# Fitting an antibody Fv to an Acetobacter helix-turn-helix protein

The target is an HTH cro/C1-type domain-containing protein from Acetobacter, possibly just one domain of it. The site is mostly helical, with some loop residues, and mixes charged, polar and hydrophobic side chains.

Target sequence: MTPDDIKTARQKAGLTQQESADMMRVHLRTWQKWEYGKREMSLGLLEMFLILSREPNVSNDHAADLERETE

Starting Fv: VH: QVQLVQSGAEVKKPGASVKVSCKASGYNVTLYAIHWVRQAPGQGLEWIGKIFDKNNMIHFNQKFEDRATLTVDRSTSTVYMELSSLRSEDTAVYYCAKSQGAHLAYWGQGTTVTVSS VL: DIQMTQSPSSLSASVGDRVTITCRTSGNVDNELAWYQQKPGKAPKLLIYNANKLQDAVPSRFSGSGSGTDYTLTISSLQPEDFATYYCQHYPLNPLTFGGGTKVEIK

Binder residues carry HC or LC, for heavy or light chain, and unprefixed residues are the target's. Numbering runs sequentially along each chain, not by an antibody scheme. All structures and binding changes here are computed, and none has been checked by measurement. Each variant is built on and compared with the reference, the best design so far.

## Variant 1

With HC Gly101→Leu and LC Asn94→Thr, predicted affinity for the target falls sharply. In the reference, HC Gly101 in CDR-H3 grazes Gln11 and Gly14, while LC Asn94 in CDR-L3 rests on Thr16. The variant has no reliable pose, so we cannot tell whether the added bulk or the branched threonine is responsible.

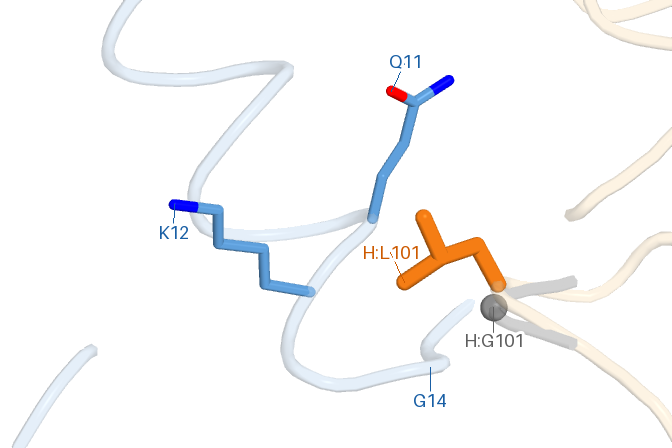
HC Gly101→Leu overlaid on the reference pose near Gln11, Lys12 and Gly14, with the old side chain gray, the new one orange and target residues blue. Each close-up shows one of several predicted models, with close polar atoms joined by dashes; only those that persist from model to model count as bonds in the text.

## Variant 2

When LC Asn31→Gln and LC Leu93→Asn are applied, the model says binding should weaken. LC position 31, in CDR-L1, only brushes Lys7 either way. LC Leu93 packs against Gln17 and Leu28; asparagine stays against Gln17 and hydrogen-bonds to it and the Gln18 backbone, but gives up Leu28. LC Pro92 also loses its packing on Gln17. The new bonds probably do not repay the lost packing.

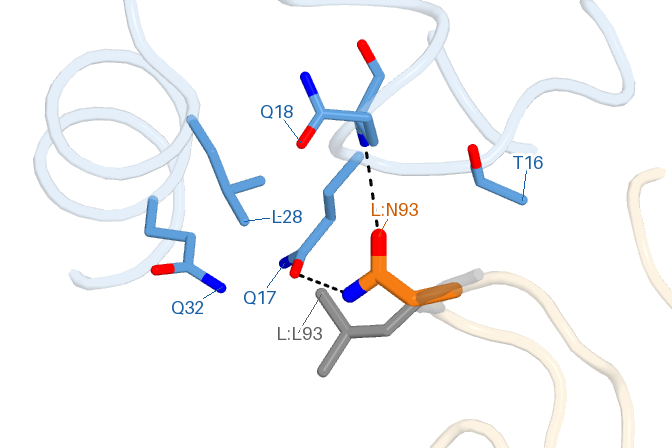
LC Leu93→Asn beside Gln17, Gln18 and Leu28.

## Variant 3

The predicted consequence of LC Glu32→Arg and LC Asn94→Arg is much weaker binding. LC Glu32 forms a salt bridge with Arg10, hydrogen-bonds to Gln11 and packs on Lys7 and Gln11, though it lies close to the like-charged Glu35. No dependable pose emerges for the variant. Arginine might be repelled by Lys7 and Arg10, or the second arginine might fit poorly at Thr16.

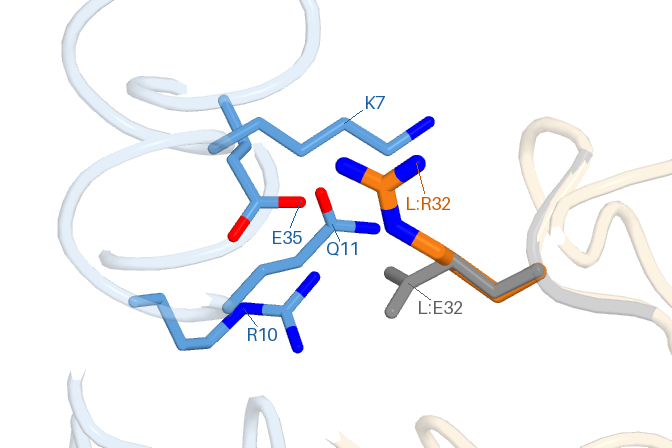
LC Glu32→Arg overlaid on the reference pose near Lys7, Arg10, Gln11 and Glu35.

## Variant 4

The LC Asn31→Gly variant's predicted affinity increases, and it becomes the reference. The asparagine barely reaches Lys7 and the glycine makes no steady contact, so the contacts do not explain the gain. Glycine may let CDR-L1 settle more comfortably.

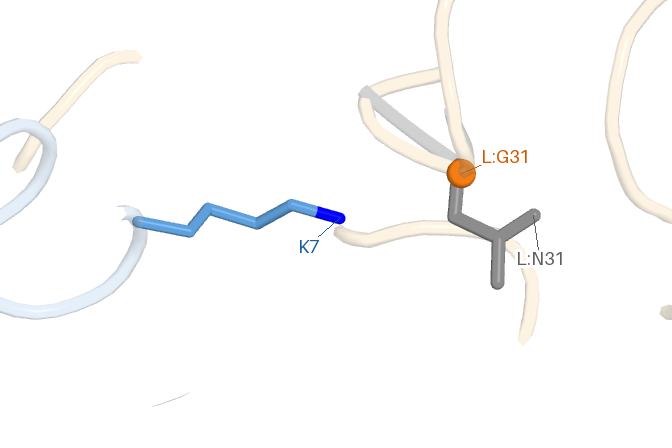
LC Asn31→Gly near Lys7.

## Variant 5

When HC Asn56→Met, HC Ala102→Gly and LC Pro92→Tyr are combined, modelled binding weakens greatly, with no credible pose. The two HC residues are marginal in the reference, HC Asn56 skimming Pro56 and Asn57, and HC Ala102 skimming Gln11. LC Pro92 packs on Gln17 and shares a backbone-to-backbone hydrogen bond with it. A bulky ring there is a plausible culprit, though it is not tested alone.

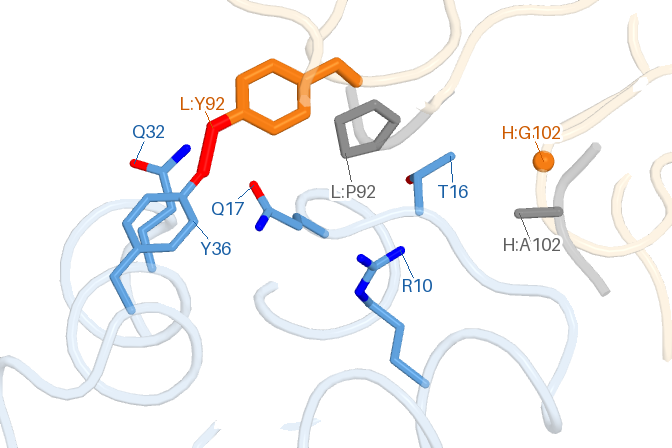
LC Pro92→Tyr and HC Ala102→Gly, with Arg10, Thr16, Gln17 and Tyr36.

## Variant 6

The computed consequence of HC Asn55→His, HC Ala102→Gly and LC Asp30→Asn is stronger binding, and all three carry forward. In CDR-H2, HC Asn55 packs on Pro56, whereas histidine lies against Met23 and Ser53 and hydrogen-bonds to the Ser53 backbone. LC Asn30 keeps the aspartate's backbone bond to Lys7 and its packing on Tyr36, shedding both the Lys7 salt bridge and the like charge near Glu35.

HC Gly102 has no steady contact, and HC Lys50 loses a bond to the Gly14 backbone. Better packing and less repulsion could both contribute.

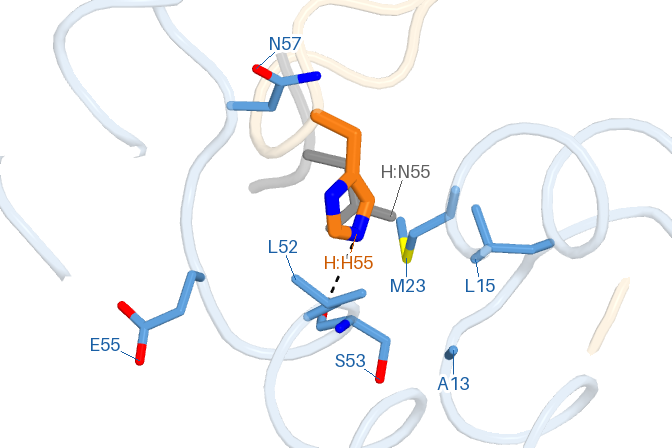
HC Asn55→His among Leu15, Met23, Ser53 and Asn57.

## Variant 7

With LC Glu32→Pro, LC Pro92→Leu and LC Asn94→Asp, predicted affinity drops steeply and no trustworthy pose remains. The original residues engage Arg10 and Gln11, Gln17, and Thr16, respectively. Proline cannot reproduce the glutamate's polar contacts and may distort CDR-L1, but any of the three could be at fault.

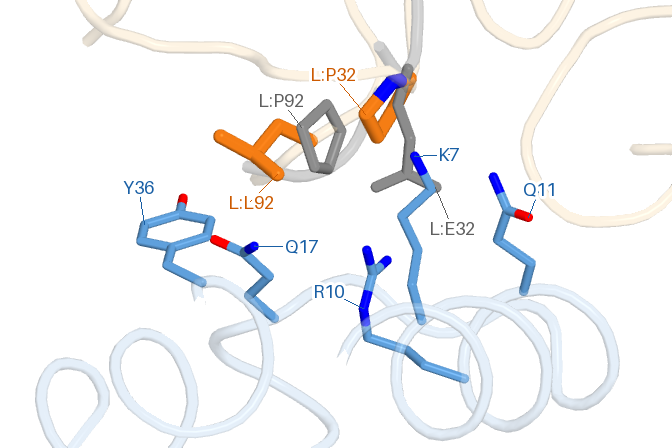
LC Glu32→Pro and LC Pro92→Leu overlaid on the reference pose near Arg10, Gln11 and Gln17.

## Variant 8

When HC Lys54→Ser and HC His59→Tyr are applied, binding is expected to weaken. HC Lys54 hydrogen-bonds to the backbones of Ser53, Arg54 and Asn57 and packs on Arg54 and Pro56; serine retains only Pro56. HC Tyr59 still packs on Glu19 but lacks the histidine's hydrogen bond to it. LC Asn94 picks up a bond to Glu19, apparently too little to cover these losses.

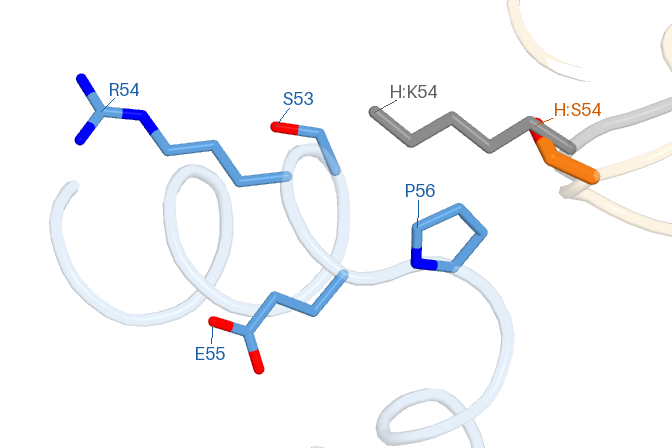
HC Lys54→Ser beside Ser53, Arg54 and Pro56.

## Variant 9

The predicted consequence of HC Lys54→Tyr and HC His55→Tyr is essentially preserved binding, and the reference stays. HC Tyr54 keeps only the Arg54 backbone bond and Pro56 packing. HC Tyr55 retains the histidine's contacts, adding Leu15, Pro56 and a bond to the Ala13 backbone, while HC Phe52 loses its packing on Leu15. Gains and losses seem to cancel.

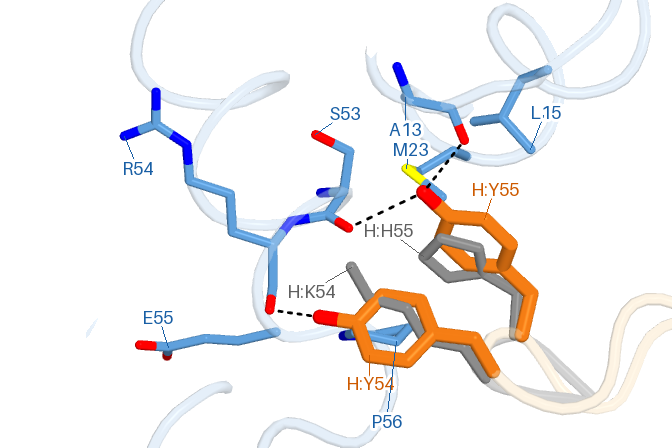
HC His55→Tyr and HC Lys54→Tyr among Ala13, Leu15, Met23, Ser53, Arg54 and Pro56.

## Variant 10

The LC Pro92→Asn variant's predicted affinity decreases. Asparagine preserves the backbone bond with Gln17 but not the proline's packing, and LC Asn94 stops packing on Thr16. Elsewhere LC Asn30 bonds to Glu35, LC Asn94 bonds to Glu19 and LC Leu93 packs on Leu28. In this setting, the looser fit along Thr16 and Gln17 appears to outweigh those gains.

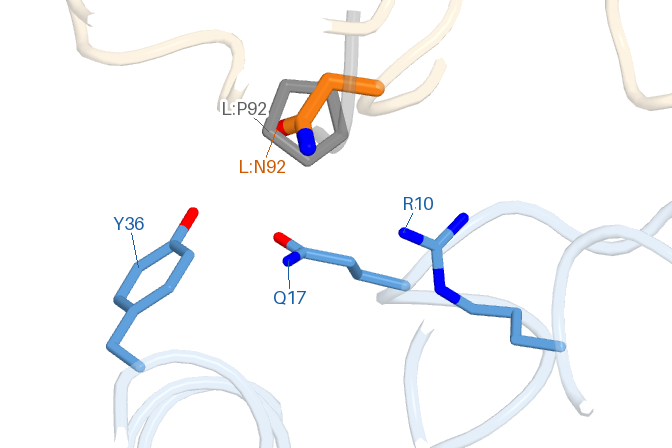
LC Pro92→Asn near Arg10, Gln17 and Tyr36.

## Variant 11

When HC Met57→Ile and HC Gly101→Glu are applied, modelled binding strengthens, making this the reference. Where glycine hardly meets Gln11, HC Glu101 packs against it and forms a salt bridge with Lys12. HC Ile57 keeps the methionine's contact with Glu19 but not Leu15; HC His55 now packs on Leu15 and loses its Ser53 backbone bond. The new charge pair is the likeliest benefit, although the mutations are not separated.

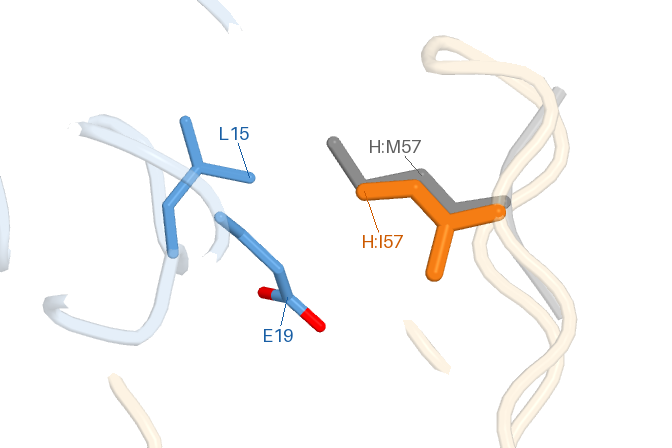
HC Met57→Ile beside Leu15 and Glu19.

## Variant 12

The computed consequence of HC Phe52→Gln, HC Ile57→His and LC Asn28→Ile is far weaker binding. HC Phe52 packs on Gly14 and Leu15, which glutamine only grazes, and HC His55 also leaves Leu15. HC His57 packs on Glu19 as isoleucine does. LC Ile28 turns a glancing contact with Tyr36 into packing, and HC Lys54 and HC His55 regain bonds to the target backbone. The drop despite these gains suggests that covering Leu15 matters.

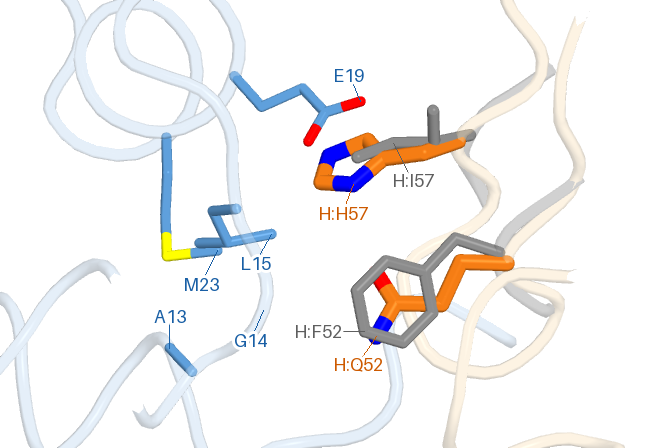
HC Phe52→Gln and HC Ile57→His near Gly14, Leu15 and Glu19, with the reference binder overlaid on the new pose.

## Variant 13

With LC Glu32→Ser and LC Pro92→Asn, predicted affinity increases, and both enter the reference. LC Ser32 hydrogen-bonds to Arg10 and Gln11, giving up the glutamate's salt bridge and packing but removing its charge from beside Glu35. LC Asn92 keeps the proline's Gln17 contacts and adds hydrogen bonds to Arg10 and Gln17.

HC Lys54, HC His55 and HC Glu101 gain contacts with Asn57, Ser53 and Lys12, respectively. HC Phe52 loses Gly14, HC His55 loses Leu15, and LC Asn30 loses its Lys7 bond.

The same asparagine alone is unfavorable in variant 10. Serine may free Arg10 for it, although the HC has also changed since then.

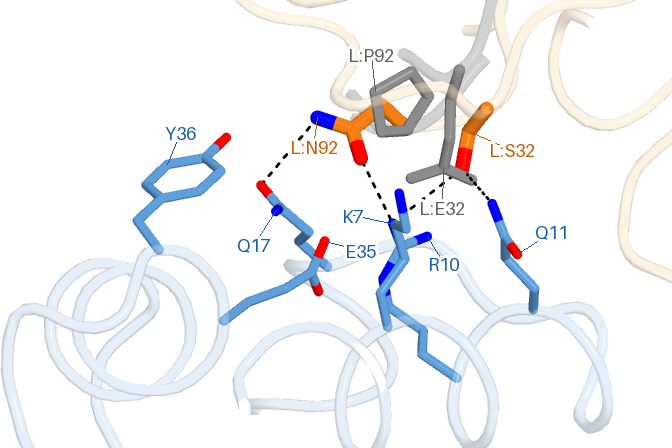
LC Pro92→Asn and LC Glu32→Ser around Arg10, Gln11, Gln17 and Glu35.

## Variant 14

When HC Gly102→Ala and LC Gly31→Ala are applied, predicted binding persists about unchanged, and neither is kept. HC Ala102 packs on Gly14, which the glycine only skims. LC Ala31 brushes Lys7 as well as Gln11, and LC Asn92 gains a bond to Tyr36. Both positions seem to tolerate a methyl group.

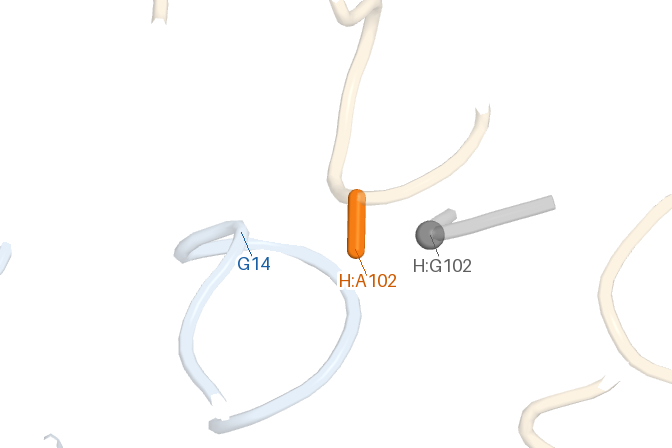
HC Gly102→Ala beside Gly14.

## Variant 15

The predicted consequence of HC Lys50→Asn and LC Asn50→Gln is weaker binding. HC Lys50 forms a salt bridge with Glu19, which the shorter, neutral asparagine scarcely reaches. In CDR-L2, LC Gln50 packs on Gln11, firming up a slight contact, but HC Glu101 loses its salt bridge with Lys12. Losing two charge pairs probably accounts for the decline.

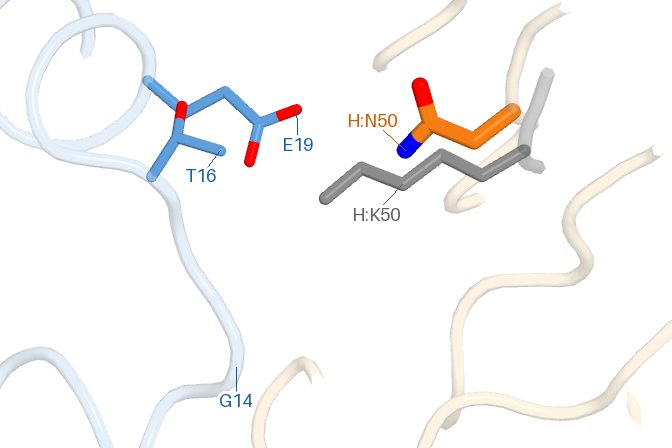
HC Lys50→Asn near Gly14, Thr16 and Glu19.

## Variant 16

The HC Phe52→Tyr variant's predicted affinity is roughly maintained, so the reference stands. The ring still packs on Leu15, and the hydroxyl allows a hydrogen bond to the Ala13 backbone. That bond may only repay the cost of stripping water from the hydroxyl.

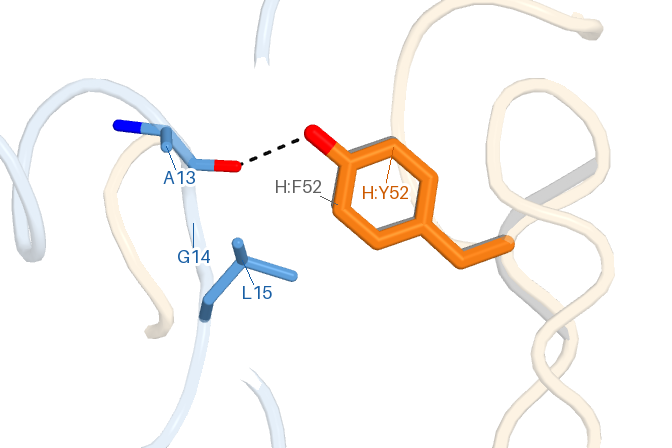
HC Phe52→Tyr near Ala13, Gly14 and Leu15, with the reference binder overlaid on the new pose.

## Variant 17

When LC Asn30→Arg and LC Leu93→Trp are applied, binding is expected to weaken severely, and the pose becomes unreliable. In the reference, LC Asn30 bonds to Glu35 and packs on Tyr36, while LC Leu93 lies against Gln17 and Leu28. Both replacements are much larger, so crowding is a reasonable guess.

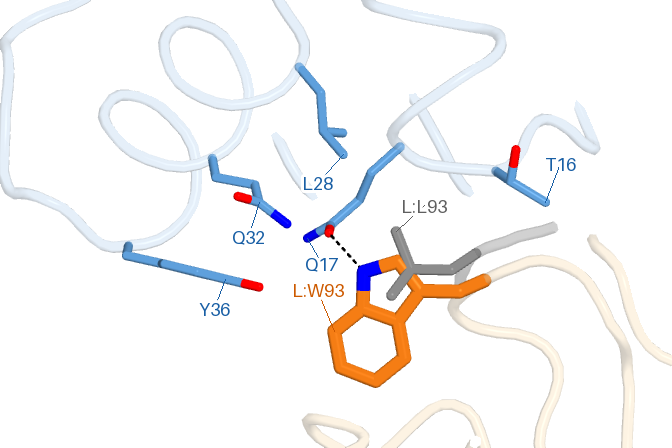
LC Leu93→Trp near Gln17, Leu28, Gln32 and Tyr36.

## What the target wants from a binder

The best design is variant 13, with a confidently modelled interface and much stronger predicted binding than the start. It carries HC Asn55→His, HC Met57→Ile, HC Gly101→Glu and HC Ala102→Gly, with LC Asp30→Asn, LC Asn31→Gly, LC Glu32→Ser and LC Pro92→Asn.

Final Fv: VH: QVQLVQSGAEVKKPGASVKVSCKASGYNVTLYAIHWVRQAPGQGLEWIGKIFDKHNIIHFNQKFEDRATLTVDRSTSTVYMELSSLRSEDTAVYYCAKSQEGHLAYWGQGTTVTVSS VL: DIQMTQSPSSLSASVGDRVTITCRTSGNVNGSLAWYQQKPGKAPKLLIYNANKLQDAVPSRFSGSGSGTDYTLTISSLQPEDFATYYCQHYNLNPLTFGGGTKVEIK

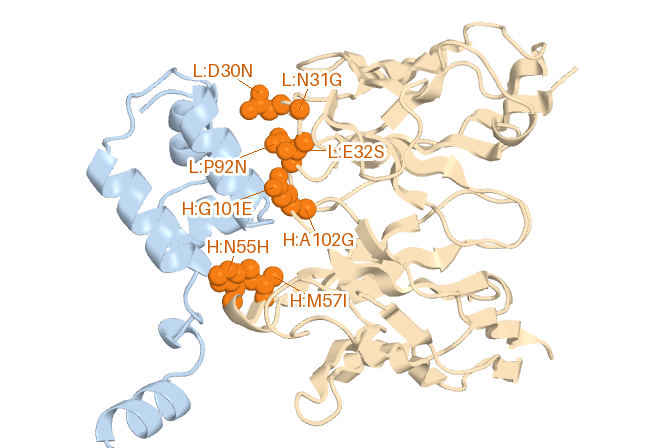
The final complex, with the target pale blue, the binder pale orange and side chains that differ from the start as orange spheres.

On the HC side, the predictions favor complementary charges and rings. HC Lys50 pairs with Glu19, supported by HC His59 and HC Ile57, and HC Glu101 pairs with Lys12. Leu15 is best covered by phenylalanine or tyrosine at HC position 52. A ring at HC position 55 suits Met23 and Ser53, while HC Lys54 holds the nearby target backbone.

On the LC side, they favor compact, neutral hydrogen-bonding residues, probably because Lys7, Arg10 and Glu35 put opposite charges close together. LC Asn30 meets Glu35 and Tyr36, and LC Ser32 and LC Asn92, favored as a pair, link Arg10, Gln11 and Gln17. LC Leu93 supplies hydrophobic contact with Leu28, and LC Asn94 holds Thr16. Glycine or alanine serves at LC position 31 and HC position 102.

The predictions argue against bulky replacements at LC positions 92 and 93, arginine in these LC loops, replacing LC Asn94, and breaking the HC salt bridges, though this evidence comes from combined mutations. They also discourage trading packing on Leu15 or Leu28 for extra polar contacts.